The target was a bacterial protein of the nucleotidyl transferase AbiEii/AbiGii toxin family, possibly a single domain of it. The site was a mostly helical surface with adjoining loops, where hydrophobic side chains lay among many charged ones.

Target sequence: MQGLTKDTAKIFRAISLLSCLKGYILIGGSALSLQINKRKSEDLDFCVWTKKLKKEKPAVDWPAIEKELETAGSIESRDIPGFDQVNFVVGGVRITFVAKVENLSPVKTPVSILNNIYAAEICAIGAMKIELILRRSEFRDYYDIYSILKEGVALNDLVSGAVKYSNHRLKTRDALAFLSNGSNFRPDKGFSLLEPAYDIDHKGIEEYIKTLIKKEYI

The starting design, a 68-residue minibinder: MMSLSELKKLLRKIIKKMRKRYLRDSDDDDYFDGDDDDDDFDDDDDDLPAILKLILMLDQLEKKDKKK

Folding the sequences together gives this model.
Amino acid sequence: MQGLTKDTAKIFRAISLLSCLKGYILIGGSALSLQINKRKSEDLDFCVWTKKLKKEKPAVDWPAIEKELETAGSIESRDIPGFDQVNFVVGGVRITFVAKVENLSPVKTPVSILNNIYAAEICAIGAMKIELILRRSEFRDYYDIYSILKEGVALNDLVSGAVKYSNHRLKTRDALAFLSNGSNFRPDKGFSLLEPAYDIDHKGIEEYIKTLIKKEYI
Amino acid sequence: MMSLSELKKLLRKIIKKMRKRYLRDSDDDDYFDGDDDDDDFDDDDDDLPAILKLILMLDQLEKKDKKK
């Protein structure tokens, strides 16, 4: 499977057949790499956006998910940080399920990947990654944002999507200041193992983004 | 006129403050936090031109420095 690491590719088809995935959307690096293959990705991150009645919090039905995951591979670990998230390791692959409130979803037109797996479209992935960079400043996320921009998605569309996704907690000025300084992003020592299609570092990405800022905001 | 080094330091300082503010306002900090800034009209437009100017100045100085 192009865009996936070896361990993930081994189990991906079996995971894709699980009925517990219905309603979940694949997000993150693997959702991106399966659509534009600019690096390999390993983790499978699934998100469901649920309508929230006034007092209900989003929740993940991890016992039902666990039962089905056992048919796709050996569950090596399970971690339940809260009602809204469960983390598994299956066949050496990290698989995460998270529930969120529907009114902030950036996903408009999910992309069919395989069987029951649908992915967020790349502009939605980009919006979520921009919101993520203030919480987690890793080079692979910066590279992924660069990859999405190289596909022709406008920077102002990604930033506007991130602002909306954050419920306006993220400001446009903050996103642009952060994105325009590549030194903010932690080196990823294993990044070459992900077979990146672009031979670019944080300075190159920074220069490209500054070009887009000049074009779209000035 | 600020040097390239001074402008980079200023940008890092601004980013550090904004990240700290963003993380403080997250839902995991839902209990009391007596630091309530007075800006009820947090208008992104007020600071956006200043940040854009800073980004442009840094880019311009970096290109000038490489030219030498």
């Amino acid at each position: 499977m192009q865009g996936l690491t070896k361990d993930t590719a081994k189990i991906f088809r079996a995971i894709s057949l699980l009925s517990c995935l219905k309603g979940y959307i694949l997000i993150g690096g693997s959702a991106l790499s399966l659509q534009i293959n600019k690096r390999k990705s390993e983790d499978l991150d699934f998100c469901v956006w649920t309508k929230k009645l006034k007092k209900e919090k989003p929740a993940v039905d991890w016992p039902a998910i666990e039962k089905e995951l056992e048919t796709a591979g050996s569950i090596e670990s399970r971690d339940i940080p809260g009602f809204d998230q469960v983390n598994f390791v299956v066949g050496g692959v990290r698989i995460t399920f998270v529930a969120k409130v529907e009114n902030l979803s950036p996903v408009k037109t999910p992309v069919s990947i395989l069987n029951n797996i649908y992915a967020a479209e790349i502009c939605a992935i980009g919006a979520m990654k921009i919101e993520l960079i203030l919480r987690r400043s890793e080079f692979r996320d910066y590279y992924d944002i660069y990859s999405i921009l190289k596909e022709g998605v406008a920077l102002n569309d990604l930033v506007s999507g991130a602002v909306k996704y954050s419920n306006h907690r993220l400001k446009t000025r903050d996103a642009l200041a952060f994105l325009s300084n590549g030194s903010n992003f932690r080196p990823d020592k294993g990044f070459s193992l992900l077979e990146p299609a672009y031979d670019i570092d944080h300075k190159g990405i920074e220069e490209y983004i500054k070009t887009l800022i000049k074009k779209e905001y000035i | 006129m600020m040097s390239l080094s001074e402008l980079k330091k200023l940008l890092r300082k601004i980013i550090k403050k904004m990240r700290k503010r963003y993380l403080r306002d997250s839902d995991d900090d839902d209990y009391f936090d007596g630091d309530d800034d007075d800006d009820d009209f947090d208008d992104d437009d007020d600071d956006l031109p200043a940040i854009l100017k800073l980004i442009l100045m840094l880019d311009q100085l970096e290109k000038k420095d490489k030219k030498k």

The binder's first helix lay along target L134, R135 and D174 to N184. Its third helix ran from target R173 toward K210 to I218, and a long acidic stretch joined the two. All structures and binding outcomes here were computed, and none was measured. Each variant was made from the best design so far, the working design, and compared with it.

D to L at position 47, together with I to V at position 55, was a predicted loss for binding. Binder D47 had formed a salt bridge with target R173, and I55 had packed against target L176, S180 and I213. The variant had no reliable pose. Either the missing charge or valine's shorter reach could have been responsible.

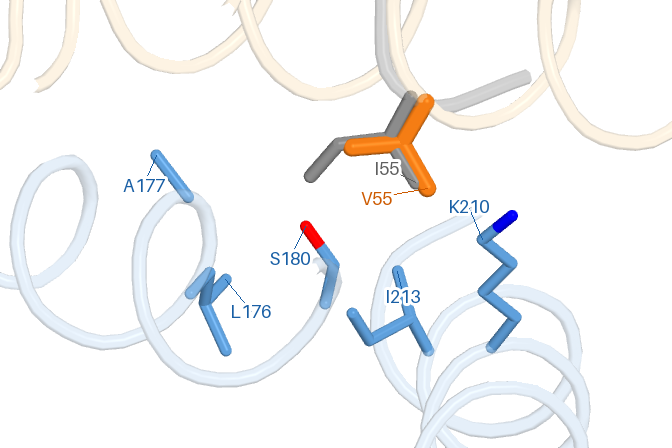
I to V at position 55 near target L176, S180 and I213, with the old side chain gray, the new one orange and target residues blue. Here and below, any dashes link polar atoms that lie close in one sampled model; only those that persist from model to model count as bonds in the text.

With L to V at position 11 and R to M at position 21, predicted affinity was far lower. Binder L11 had rested on target N181, while R21 had paired with target D174 despite the nearby positive charge of R173. No dependable pose emerged, but methionine could not have kept that salt bridge, and valine may have fallen short of the surface.

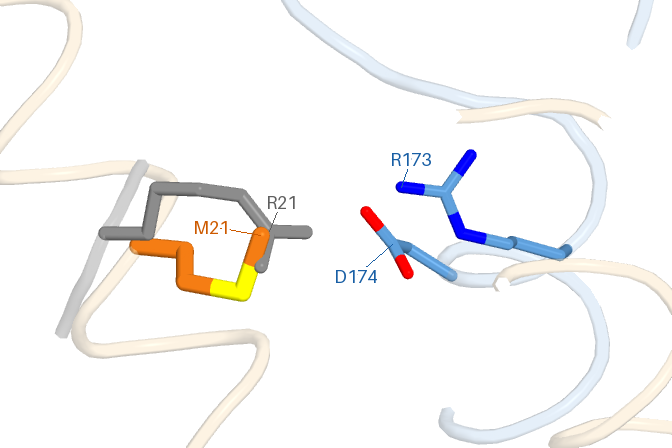
R to M at position 21, overlaid on the earlier pose, with target R173 and D174.

In the variant with Y to T at position 22 and D to N at position 44, the modelled interaction was greatly weakened. Binder Y22 had hydrogen-bonded to target E131 and R169 and packed among L134, R135, R169 and L170, a space threonine seemed too small to fill. Asparagine also removed the charge that binder D44 had offered target R173. The placement was uncertain, and the two effects could not be separated.

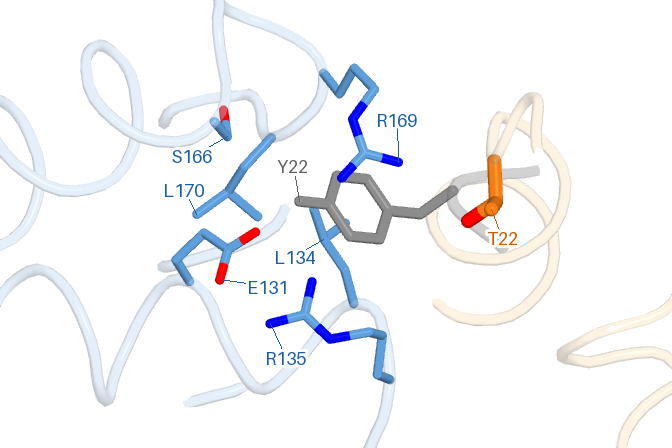
Y to T at position 22, with target E131, L134, R135, R169 and L170.

The mutation M to F at position 18 enhanced predicted binding. The methionine had touched target D174 and F178, whereas the ring lay against R173, D174 and A177. Binder I15 also gained target N181, while I51 lost R173. A broad, rigid side chain probably covered this part of the target helix better. This variant became the working design.

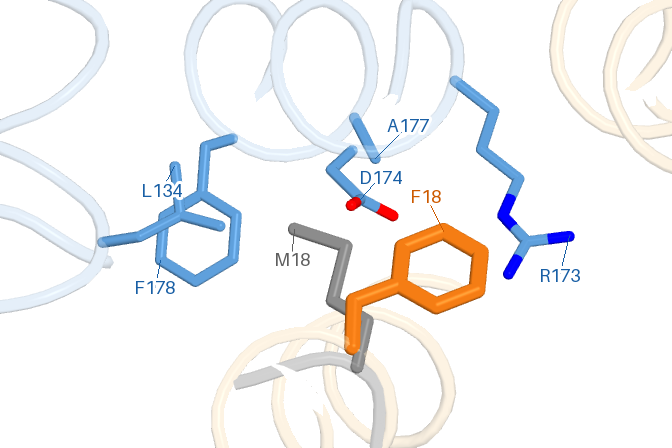
M to F at position 18, with target R173, D174, A177 and F178.

For I to Y at position 15 with D to E at position 33, the computed verdict was strongly unfavorable. Binder I15 had fitted against target A177, F178, N181 and N184, while D33 had no lasting contact. Crowding by the larger tyrosine was the likelier cause, though no trustworthy pose was available to show it.

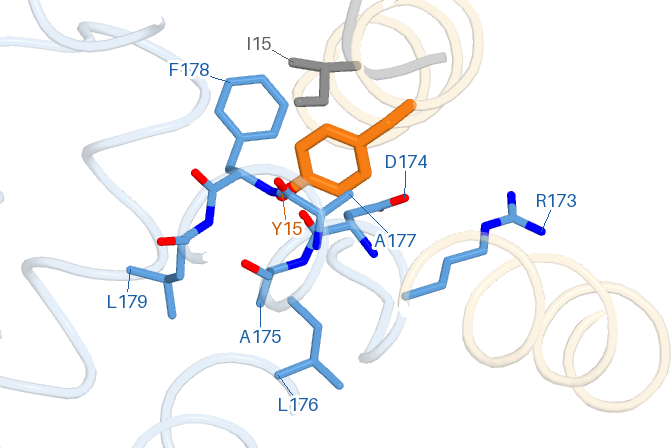
I to Y at position 15, overlaid on the earlier pose, with target A177 and F178.

Y to E at position 31 with L to A at position 58 appeared highly detrimental to predicted binding, and the binder could not be placed with confidence. The earlier contacts did not explain this, since binder Y31 had no steady partner and L58 only grazed target K210. Losing two large side chains may have disturbed the binder's own fold.

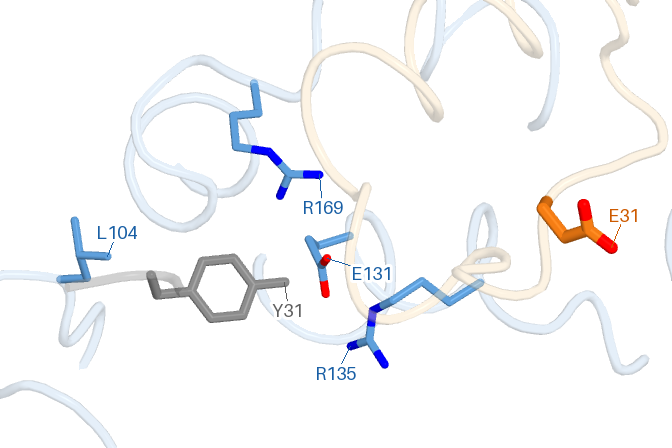
Y to E at position 31, overlaid on the earlier pose, with target E131, R135 and R169.

K to R at position 16 with D to L at position 47 was a predicted gain, and both mutations entered the working design. Binder position 16 made no steady contact before or after. L47 gave up the salt bridge to target R173 but still packed against it, plausibly along the arginine's nonpolar stem. This cast suspicion on the valine at position 55 in the first variant, although the surrounding sequences differed.

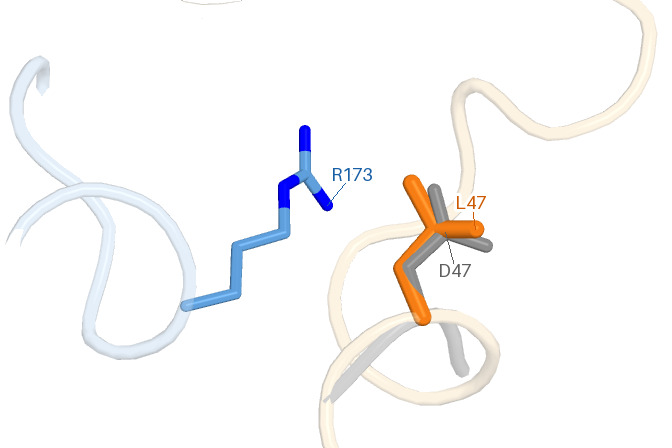
D to L at position 47, with target R173.

With R to D at position 12 and R to Q at position 19, computed affinity was about the same, and neither mutation was kept. Binder Q19 retained the hydrogen bond to the backbone of target L134 and the packing on F178, but lost the bond to the R135 backbone. Position 12 stayed marginal, and binder R16 gained a hydrogen bond to target N184. Position 19 apparently could manage with an uncharged hydrogen-bond donor.

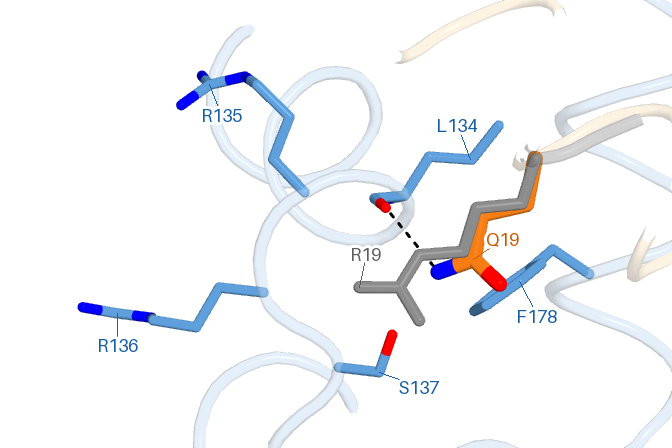
R to Q at position 19, with target L134, R135 and F178.

In the variant with S to T at position 26, the modelled interaction was preserved. Both of these binder loop residues only brushed target R169, so the added methyl group had little to engage. Binder D44 lost its contact with target K171 at no evident cost, and the working design stood.

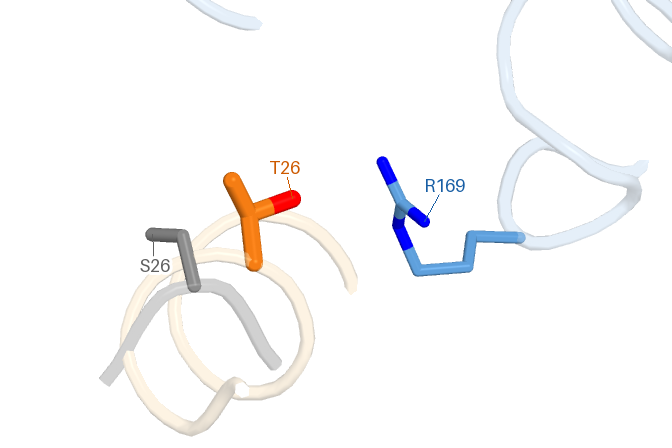
S to T at position 26, with target R169.

Mutating F to N at position 18 and R to Y at position 19 sharply diminished predicted binding and left no credible pose. Small, polar asparagine was unlikely to replace the ring's packing on target R173, D174 and A177. Tyrosine may also have been too bulky to reach the backbone of target L134 as arginine and glutamine had.

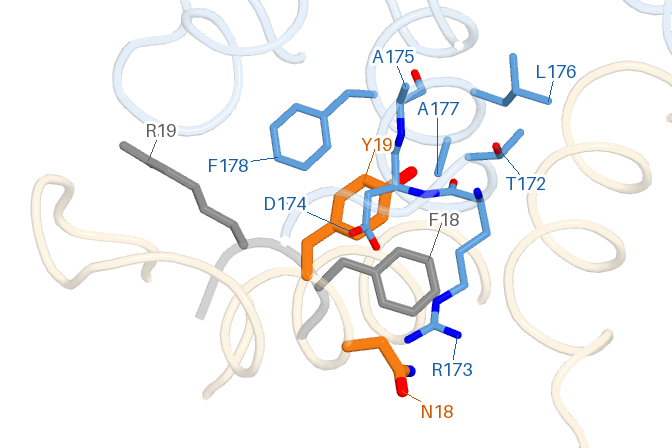
F to N at position 18 and R to Y at position 19, overlaid on the earlier pose, with target R173, D174, A177 and F178.

For D to M at position 25 with L to I at position 48, the predicted verdict was very unfavorable. Binder D25 had been at the fringe of target R169, and L48 had packed on target T172 and R173. Isoleucine branches closer to the backbone and may have fitted poorly, or the lost negative charge may have mattered. The pose was too uncertain to decide.

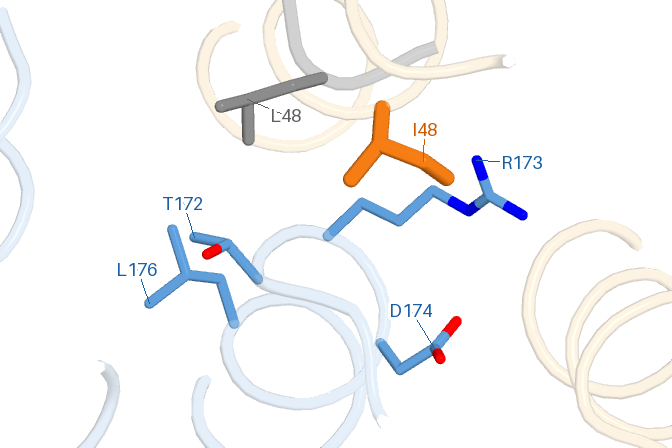
L to I at position 48, overlaid on the earlier pose, with target T172 and R173.

L to M at position 11 with R to Q at position 12 appeared beneficial to computed binding, and the pair was carried forward. Binder M11 packed on target A177, where leucine had met N181. Q12 skimmed target N181, S183 and N184, where arginine had skimmed only N181. Flexible methionine reaching a nonpolar spot was a plausible reason, but neither mutation was tested alone.

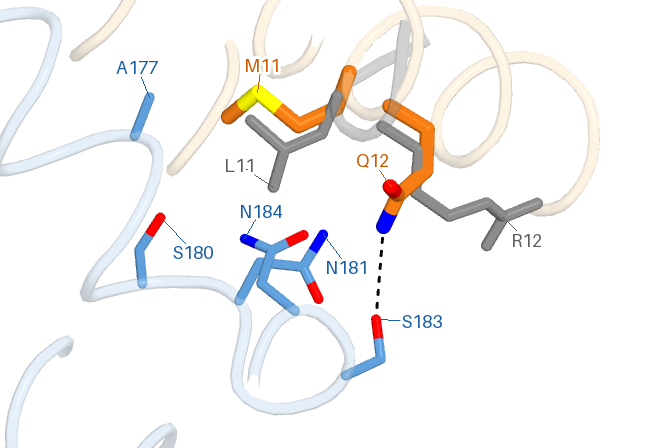
L to M at position 11 and R to Q at position 12, with target A177, N181, S183 and N184.

L to Q at position 23 with D to Q at position 40 was a predicted loss. Binder L23 had packed on target R135 and glutamine did not, while position 40 had no steady contact in either form. Binder I15 also lost target N181, and F18 lost R173 and A177. This suggested that the leucine helped seat the whole first helix.

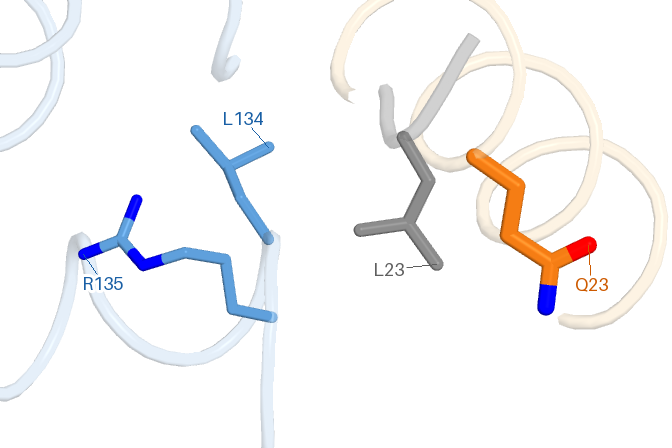
L to Q at position 23, with target L134 and R135.

With I to L at position 14 and D to F at position 39, expected affinity was essentially unchanged. Neither binder position held a contact with the target before or after, which probably explained why even an aromatic in place of an acid made little difference. The mutations were not retained.

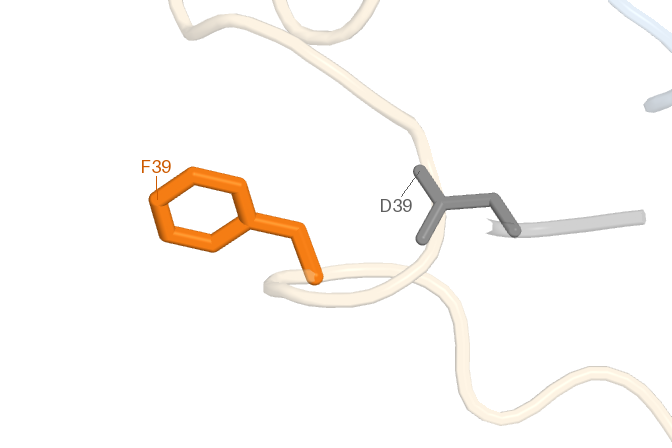
D to F at position 39, with the old binder overlaid on the new pose and no target residue close enough to draw.

In the variant with K to Q at position 68, the predicted interaction held level. The binder's last residue had no steady target partner either way. Binder L56 lost its packing on target K214 without apparent penalty, and the working design remained as it was.

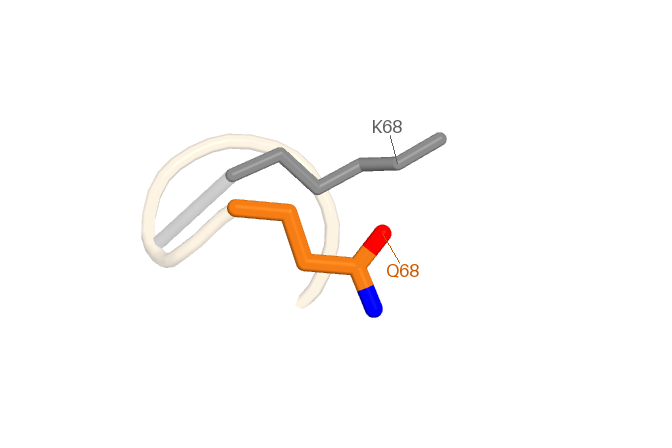
K to Q at position 68, with no target residue close enough to draw.

Mutating I to N at position 51 and E to Y at position 62 greatly diminished modelled binding. Binder I51 had by then resumed packing on target R173, and E62 had formed a salt bridge with target K210, though close to the acidic E206 and E207. No reliable pose was found. Polar asparagine in a packed position and the loss of the charge pair were both plausible causes.

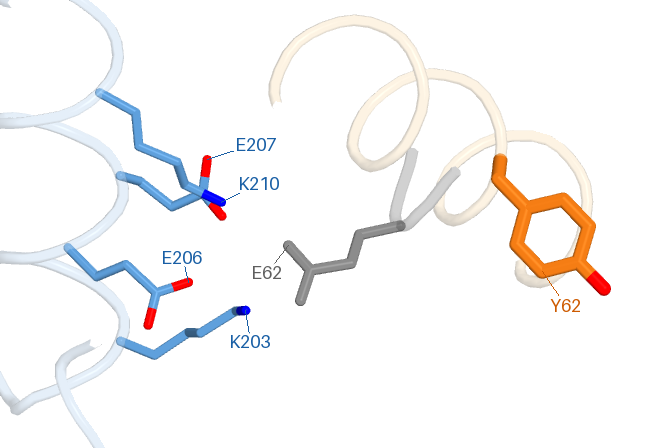
E to Y at position 62, overlaid on the earlier pose, with target E206, E207 and K210.

For L to E at position 10 with L to I at position 58, the computed verdict was neutral, so neither was adopted. Neither binder position engaged the target steadily, and a new salt bridge from binder K63 to target E207 brought no clear benefit. Position 58 thus tolerated another large hydrophobic residue.

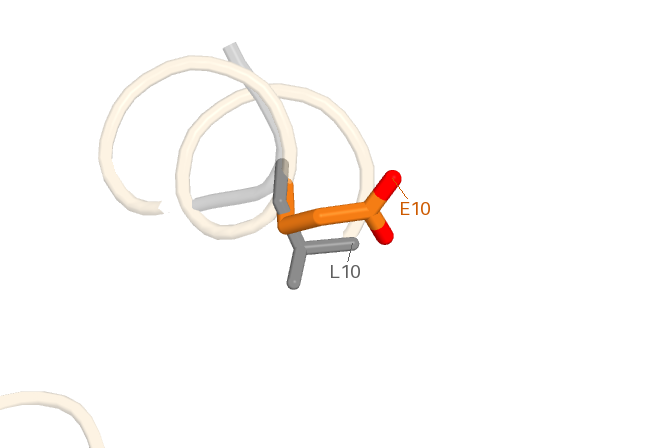
L to E at position 10, with no target residue close enough to draw.

The best design overall carried five mutations: L to M at position 11, R to Q at 12, K to R at 16, M to F at 18 and D to L at 47. It was predicted to bind far better than the starting design, and its interface was modelled with confidence.

Final sequence: MMSLSELKKLMQKIIRKFRKRYLRDSDDDDYFDGDDDDDDFDDDDDLLPAILKLILMLDQLEKKDKKK

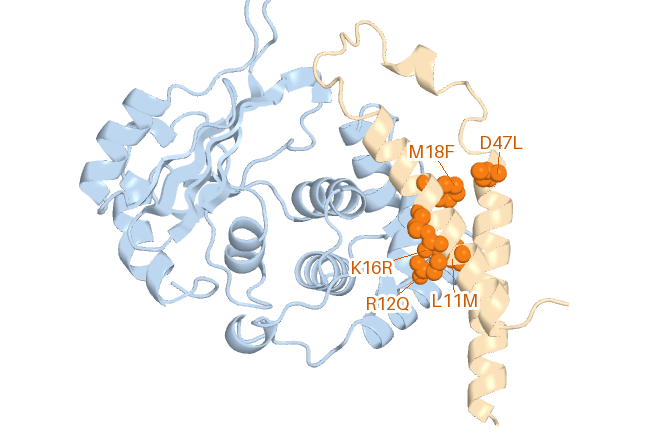
The whole final complex, with the target pale blue, the binder pale orange and the side chains that differ from the start as orange spheres.

On the binder's first helix, the predictions favored nonpolar cover for target R173 to F178, with phenylalanine at position 18, isoleucine at 15 and probably methionine at 11. They also favored a long hydrogen-bond donor at 19 for the target L134 backbone, tyrosine at 22 reaching target E131, and leucine at 23 against target R135. On the third helix, they favored hydrophobic residues at 47, 48 and 51 around target R173, and at 52, 55 and 56 along target L176 and I213 to I218. The modelled salt bridges joined binder R21 to target D174, binder D45 to target R173, and binder D59 and E62 to target K210, with D59 also reaching K214.

The predictions argued against shorter or more polar residues at the packed positions, tyrosine at 15 or 19, and removing the charge at 21 or 62, though all these warnings came from paired mutations. Changes away from the interface were usually neutral, but the variant at positions 31 and 58 suggested that a residue with little target contact could still matter.